Target, the polymerase nucleotidyl transferase domain-containing protein from a Verrucomicrobiota bacterium: MNIDAASLREPLTNICQRFRVERIYLFGSAADGRFDSERSDLDFLVTLEEQPPGEYADNYLGLAQALEKLFGRPADLVTEGSIRNPYFRETVFGTRQLLYDRRDEKAIA

Starting design, a 65-residue minibinder: MSERERRILERYGRRLRKFPGVVRAVSLGRADERDLKAIAERLGFASVGDFKEAARIVRREIRAR

Predicted complex (target, then binder):
């Protein structure tokens, strides 16, 4: 599956709106466009809107399932606050590619 | 696999296998503590510790296949 395919842009936007995503990036091997589509997991750096813990958990879990369904493979959700290992941080911030930003959608509308 | 681990798989395995990416992130220490707390509570775990343990066991089972 081609992660950058234009046909995936609209479904991804709908998912992000439904689950109250502020921003989401793809990172790691999938972000360089050369990942092995048969075997690679997808890694997402995600920020959800501020919300009560129960609603946050529901949206986090729903987002994870929706992304896995859309892309047909496991999707790891990582938040910025969870990144404590400096080598992992370098990988995430060195490879990340923006997929959705809520502020860009608001500016368009 | 220990009897405790088998009981954890029996009680939580099907539930956790719905979220393989979440299981992976948690087992690799890539989940924020706030996220862990909220998710563990939502999934019916008594503690974050129990959730982390179950995630590691489920991931090990997934990787064994």

The site had a helical side, including target Tyr56, Asp58, Tyr60, Leu61, Gln65 and Glu68. Beside it lay an acidic patch (Asp41, Asp43, Asp76) and a strand running through Leu77 and Val78 toward Thr79, Gly81 and Ser82. The binder covered it with its second and third helices and nearby loops. Nothing was assayed, so every structure and binding effect here is a model's prediction. Each step mutated the incumbent, the best design so far, and was compared with it.

Step 1 combined L28N, D32A and I39V, and predicted engagement with the target held about steady. Binder position 28 made no stable contact either way, and Val39 still met target Tyr60 and Leu61. Binder Ala32 added a contact with target Ser82, and Arg30 gained salt bridges to target Asp43 and Asp76, without net benefit. The starting design stayed.

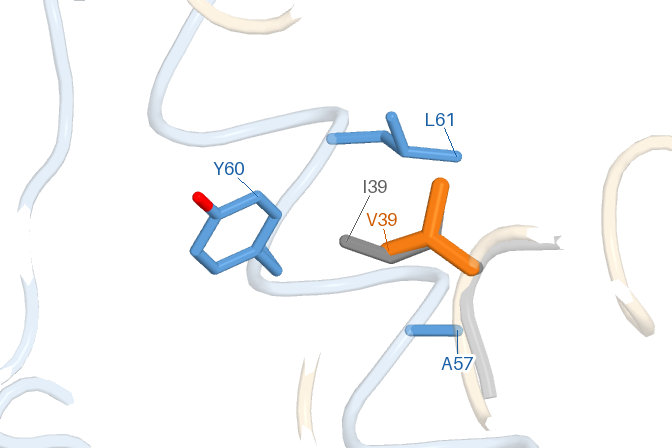
I39V beside target Ala57, Tyr60 and Leu61, with the old side chain gray, the new one orange and target residues blue. Dashes in these pictures mark polar contacts in a single prediction; the text counts only contacts that most of the models share.

With K18I, G29Y and R42S installed in step 2, the binder was predicted to be far inferior. It could not be placed reliably, so the new contacts were unknown. Binder Lys18 and Gly29 had only grazed the target, but Arg42 had formed a salt bridge with target Asp58. Losing that charge pair, or replacing a flexible loop glycine with tyrosine, may have contributed.

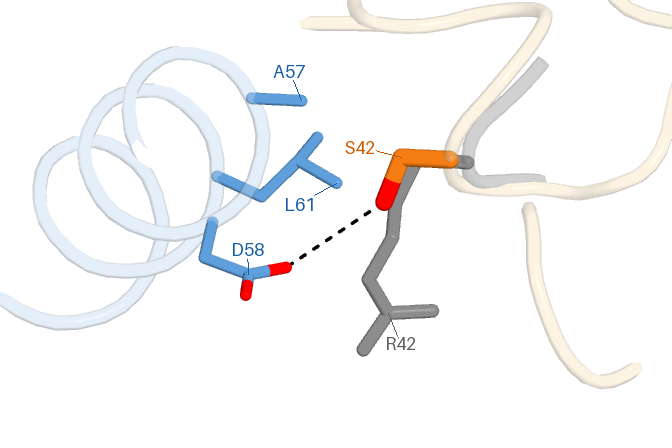
R42S with target Ala57, Asp58 and Leu61.

Step 3 tried R30E, D35F and R42P, and the modelled grip was much looser, again with no dependable pose. Binder Arg30 had rested on target Val78 and Phe88, and Asp35 had hydrogen-bonded to target Tyr56 and Thr79. Each mutation was a plausible culprit: glutamate brought negative charge near the acidic patch, phenylalanine could not make those hydrogen bonds, and proline tends to break helices.

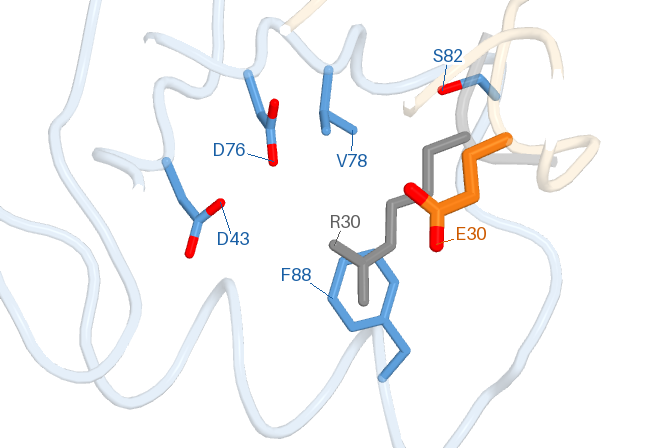
R30E with target Asp43, Asp76, Val78 and Phe88.

The step 4 variant, S27A, A31I and D32A, was predicted to gain affinity and became the incumbent. In the binder's loop, Ala31 had only brushed target Ser82, whereas Ile31 lay against target Tyr60. Binder Ala32 and Arg30 both formed backbone hydrogen bonds with target Thr79, while Asp35 lost its bond there. Arg30 also paired with target Asp76, and binder position 27 stayed out of the interface. The larger hydrophobic side chain may have seated the loop better, though no mutation was tested alone.

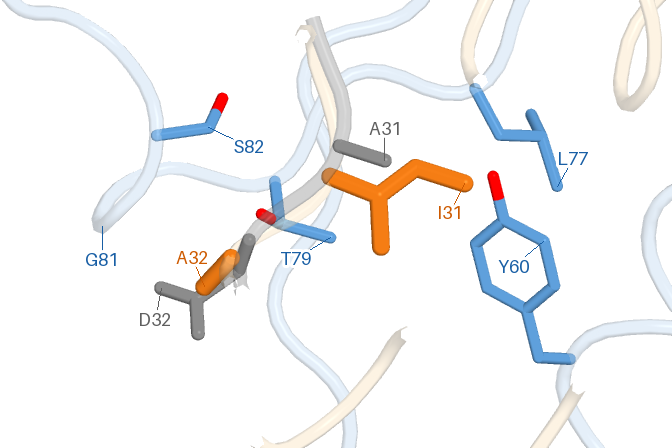
D32A and A31I with target Tyr60, Thr79, Gly81 and Ser82.

For F19L, R30K and I31A in step 5, the computed outcome was a large loss. Binder Leu19 kept the phenylalanine's contacts with target Leu61 and Gln65. Lys30 still paired with target Asp76 but left Val78 and Phe88, and Ala31 no longer reached target Tyr60. Both backbone bonds to target Thr79 disappeared as binder Asp35 regained its own, suggesting that the loop had slipped back.

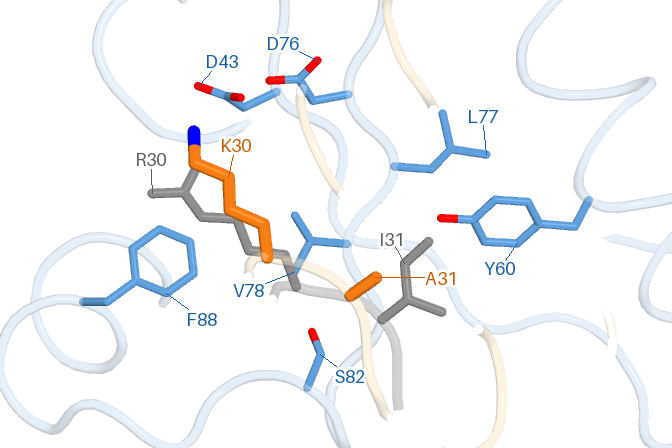
R30K and I31A with target Tyr60, Asp76, Val78 and Phe88.

In step 6, R24Y with R42F gave poorer predicted recognition than the incumbent. Binder Arg24 had formed salt bridges with target Asp41, Asp43 and Asp76, while tyrosine merely skimmed Asp41 and Pro74. Binder Phe42 touched more of the target helix but gave up the salt bridge to Asp58. Aromatic bulk apparently could not replace charge pairing.

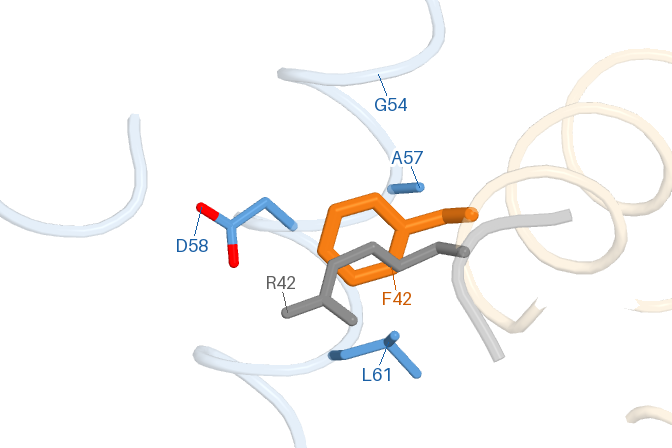
R42F with target Gly54, Ala57, Asp58 and Leu61.

With V22P, R30K and I31A in step 7, modelled engagement faded. Binder Pro22 kept the valine's contacts with target Tyr60 and Leu61 and added Ala64. However, the binder's loop again lost its contacts with target Tyr60, Val78 and Phe88 and its backbone bonds to Thr79. Its salt bridge to target Asp76 went too, as did binder Arg24's to Asp43. The resemblance to step 5 pointed toward the shared loop mutations.

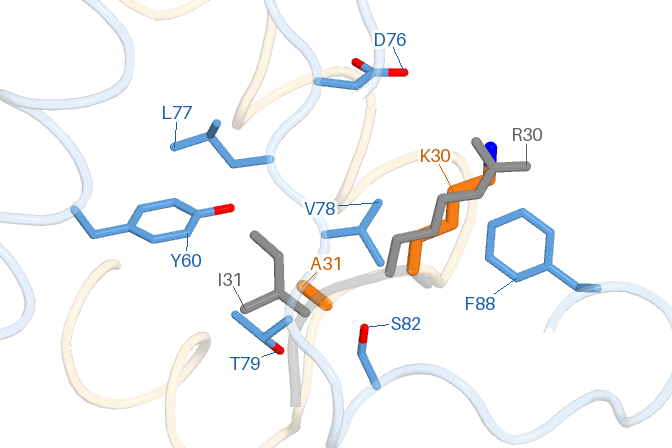
R30K and I31A with target Tyr60, Val78, Thr79 and Phe88.

Step 8 installed F19V and A32L, giving a binder expected to be inferior. Its Val19 still touched target Leu61 and Gln65, and Leu32 kept the backbone bond to target Thr79 while adding Gly81 and Ser82. These contacts did not explain the decline, though valine may have filled the phenylalanine's space poorly.

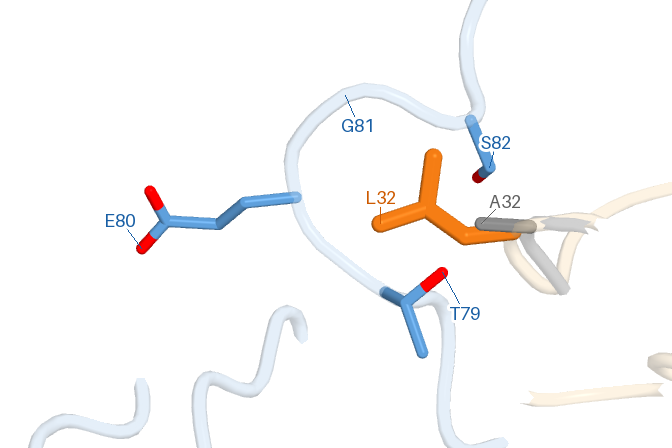
A32L with target Thr79, Gly81 and Ser82.

Step 9 paired R30W with R42L, and the predicted grip loosened. Binder Trp30 preserved the backbone bonds and the packing on target Val78 and Phe88, and Leu42 still lay against target Ala57 and Asp58. The salt bridges to target Asp76 and Asp58 were gone, so lost charge was the likeliest explanation.

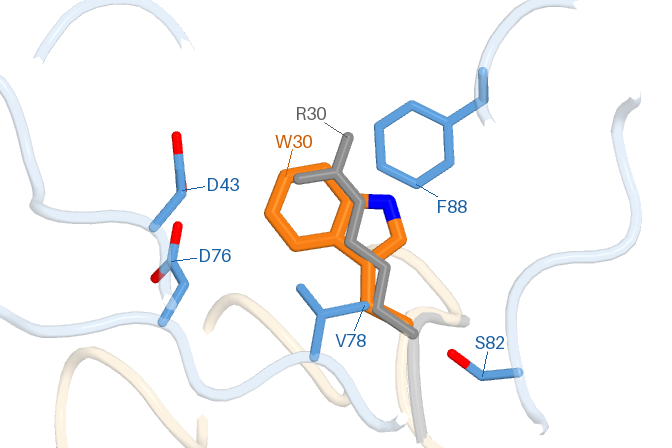
R30W with target Asp76, Val78, Ser82 and Phe88.

The P20L, A25I and L43I variant of step 10 was predicted to lose much affinity, and no reliable pose emerged. Binder Pro20 had sat against target Glu68 and Pro74, Ala25 had lightly touched target Tyr60, Asp76 and Leu77, and Leu43 had covered target Leu61. Crowding at binder position 25 or a disturbed start to the second helix were possible causes.

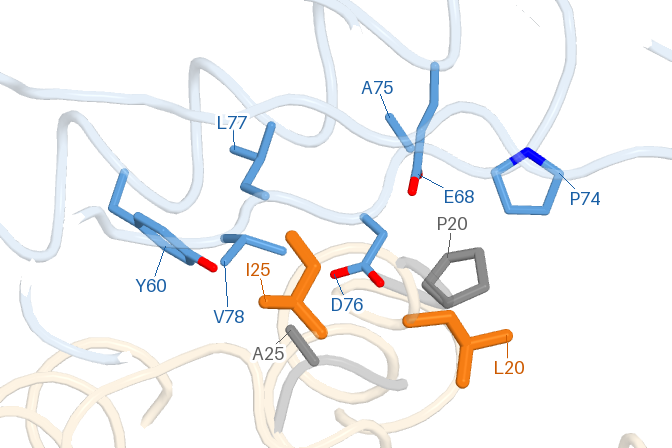
P20L and A25I laid onto the earlier design's pose, with target Tyr60, Glu68, Pro74 and Leu77.

Step 11 brought R24F, R30K and I39L, and the computed result was a loss. Binder Phe24 rested on target Asp41 and Pro74 but surrendered all of the arginine's salt bridges. Binder Lys30 paired with target Asp43 and Asp76 while losing Phe88 and the Thr79 backbone bond, and Leu39 kept the isoleucine's partners. As in step 6, a neutral ring seemed ill suited to the acidic patch.

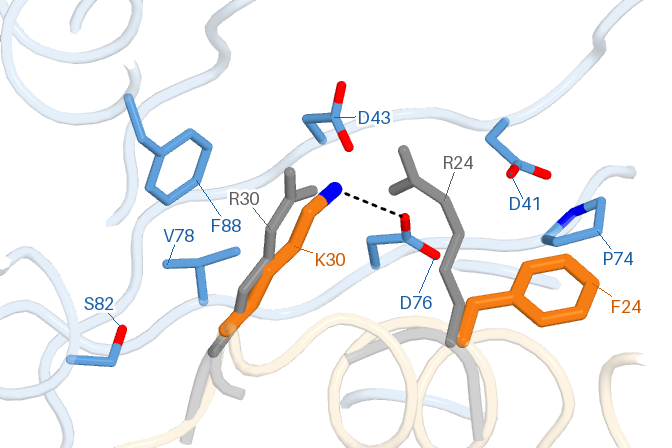
R30K and R24F with target Asp41, Asp43, Pro74 and Asp76.

With K18S, A32T and L43N in step 12, predicted recognition was poorer. Binder position 18 remained peripheral, and Thr32 kept the bond to target Thr79 while adding Gly81 and Ser82. Binder Asn43 hardly reached target Leu61, which the leucine had covered. Trading that greasy contact for a polar side chain probably hurt.

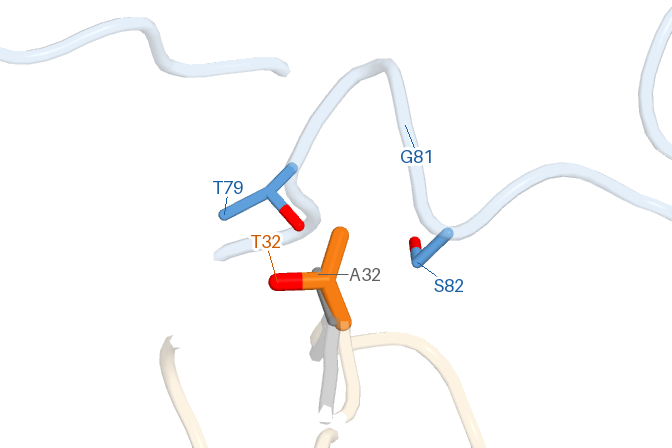
A32T with target Thr79, Gly81 and Ser82.

In step 13, A32P and I39V weakened the modelled engagement. Proline has no backbone NH to donate, and binder Pro32 lost the hydrogen bond to target Thr79 despite packing there. The shorter Val39 also lost target Tyr60. Since I39V had been part of an even result in step 1, proline was the stronger suspect, though the background differed.

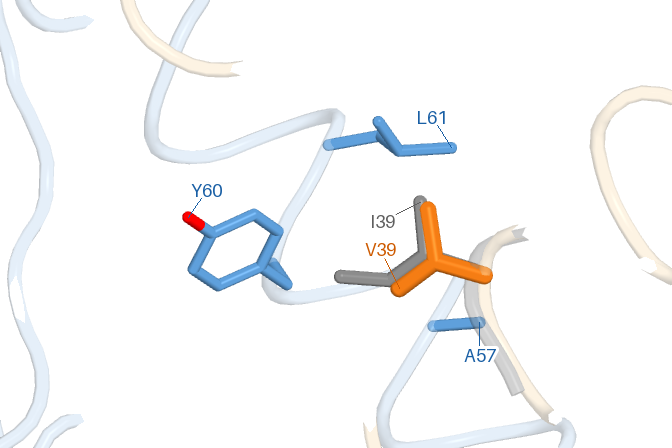
I39V with target Ala57, Tyr60 and Leu61.

Step 14 installed A25T and I57V, producing a binder predicted to be superior, and it took over as incumbent. Where binder Ala25 had only grazed the target, Thr25 hydrogen-bonded to the backbone of target Leu77 and rested against Val78. Threonine suits a strand edge, offering both a hydroxyl and a methyl group. The gain came even though binder Arg30 lost its salt bridge to target Asp76. Binder position 57, in the fourth helix, made no stable target contact, so A25T was the likelier cause.

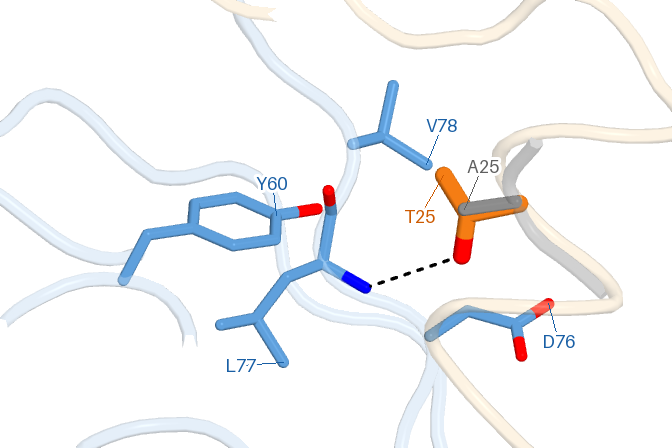
A25T with target Tyr60, Asp76, Leu77 and Val78.

Step 15 tried T25F, D35Y and L43W, and the predicted grip was far looser, with no trustworthy pose. Large aromatics replaced the binder residues that had hydrogen-bonded to target Leu77 and Tyr56 and packed against Leu61. They may have overfilled the interface.

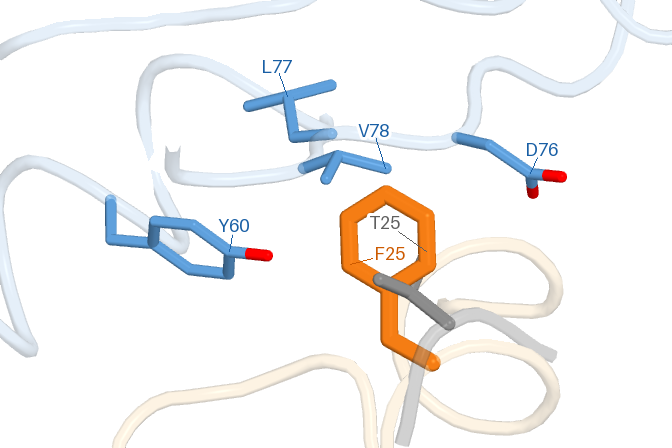
T25F with target Tyr60, Asp76, Leu77 and Val78.

With F19I, P20N and G21F in step 16, computed affinity fell sharply. Binder Ile19 only skimmed target Leu61 and Gln65, and Asn20 lost the proline's contacts with target Glu68 and Pro74. Binder Phe21 touched target Ala64, Glu68 and Ala75 but lacked the glycine's backbone bond to Glu68. Binder Arg24 also lost target Asp43 and Thr25 left Val78, suggesting a displaced helix, although Arg30 regained target Asp76.

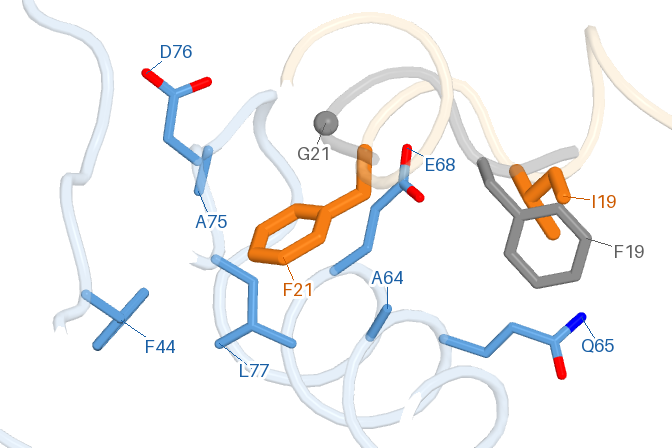
G21F and F19I with target Ala64, Gln65, Glu68 and Ala75.

For R30K, A32D and I39L in step 17, the predicted outcome was roughly a wash, and the incumbent stayed. Binder Lys30 kept only a faint contact with target Ser82, Arg24 lost its bridge to target Asp43, and Thr25 lost its bond to target Leu77. Meanwhile, binder Asp32 and Asp35 hydrogen-bonded to target Thr79, and Leu39 kept the isoleucine's partners. Those bonds may have compensated, but the contacts did not fully explain the tie.

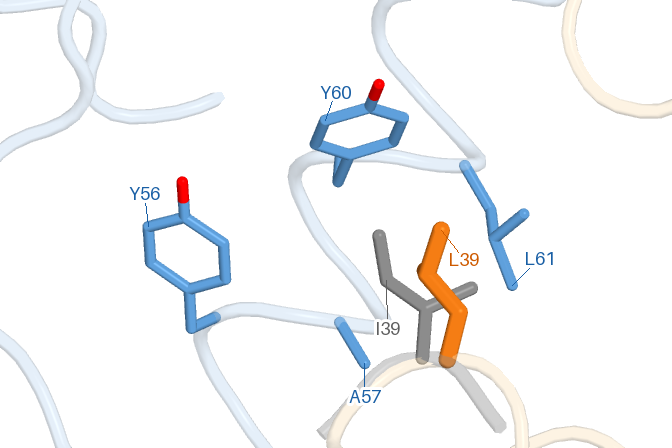
I39L with target Tyr56, Ala57, Tyr60 and Leu61.

Step 18 combined F19L and R24K, and modelled recognition was poorer. Binder Leu19 kept target Gln65 but lost Leu61. Lys24 paired with target Asp41 and Asp76 instead of Asp43 and Asp76, and binder Ala32 left target Gly81. With charge preserved, the phenylalanine's reach or the arginine's geometry may have mattered.

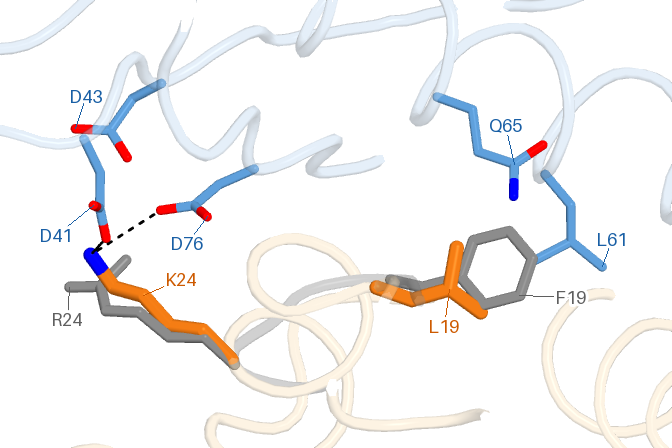
R24K and F19L with target Asp41, Asp43, Leu61 and Asp76.

With F19V and L43N in step 19, predicted engagement faded badly and the binder could not be placed with confidence. Both original side chains had packed against target Leu61, so shrinking one and making the other polar probably uncovered that hydrophobic spot.

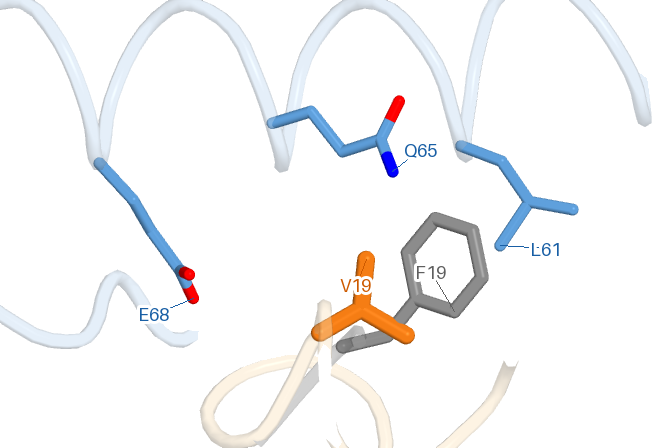
F19V with target Leu61, Gln65 and Glu68.

The best design overall came from step 14 and carried A25T, S27A, A31I, D32A and I57V. It was predicted to bind far better than the start, with a confidently modelled interface.

Final sequence: MSERERRILERYGRRLRKFPGVVRTVALGRIAERDLKAIAERLGFASVGDFKEAARVVRREIRAR

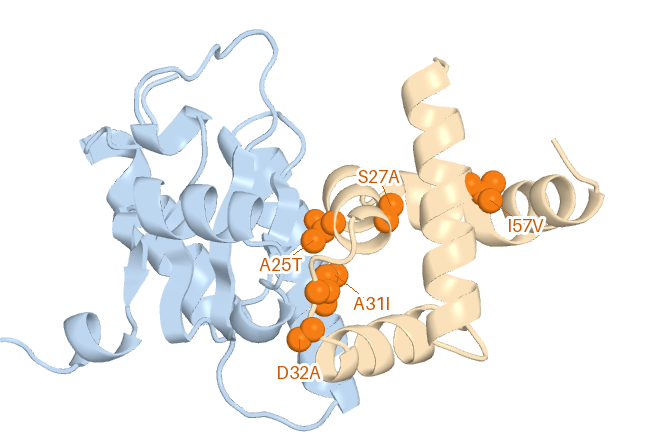
The final complex, with the target pale blue, the binder pale orange and side chains that differ from the start as orange spheres.

Although mutations always came in groups, the predictions favored a consistent surface. Target Tyr60 and Leu61 wanted hydrophobic cover from binder Phe19, Val22, Ile31, Ile39 and Leu43, with leucine tolerated at 39. Target Asp43 and Asp76 favored binder Arg24, and target Asp58 favored Arg42. The target's Leu77 to Thr79 stretch suited threonine at binder position 25 and a loop able to hydrogen-bond, with Ala32 and Arg30 preferred, though aspartate and lysine there tied in one combination. Binder Pro20 and Gly21 fitted against target Glu68, and Asp35 bonded to target Tyr56.

On the binder, the predictions argued against neutral replacements for Arg24 or Arg42, smaller side chains at 19 or 31, a polar residue at 43, bulk at 21, 25 or 35, and proline at 32.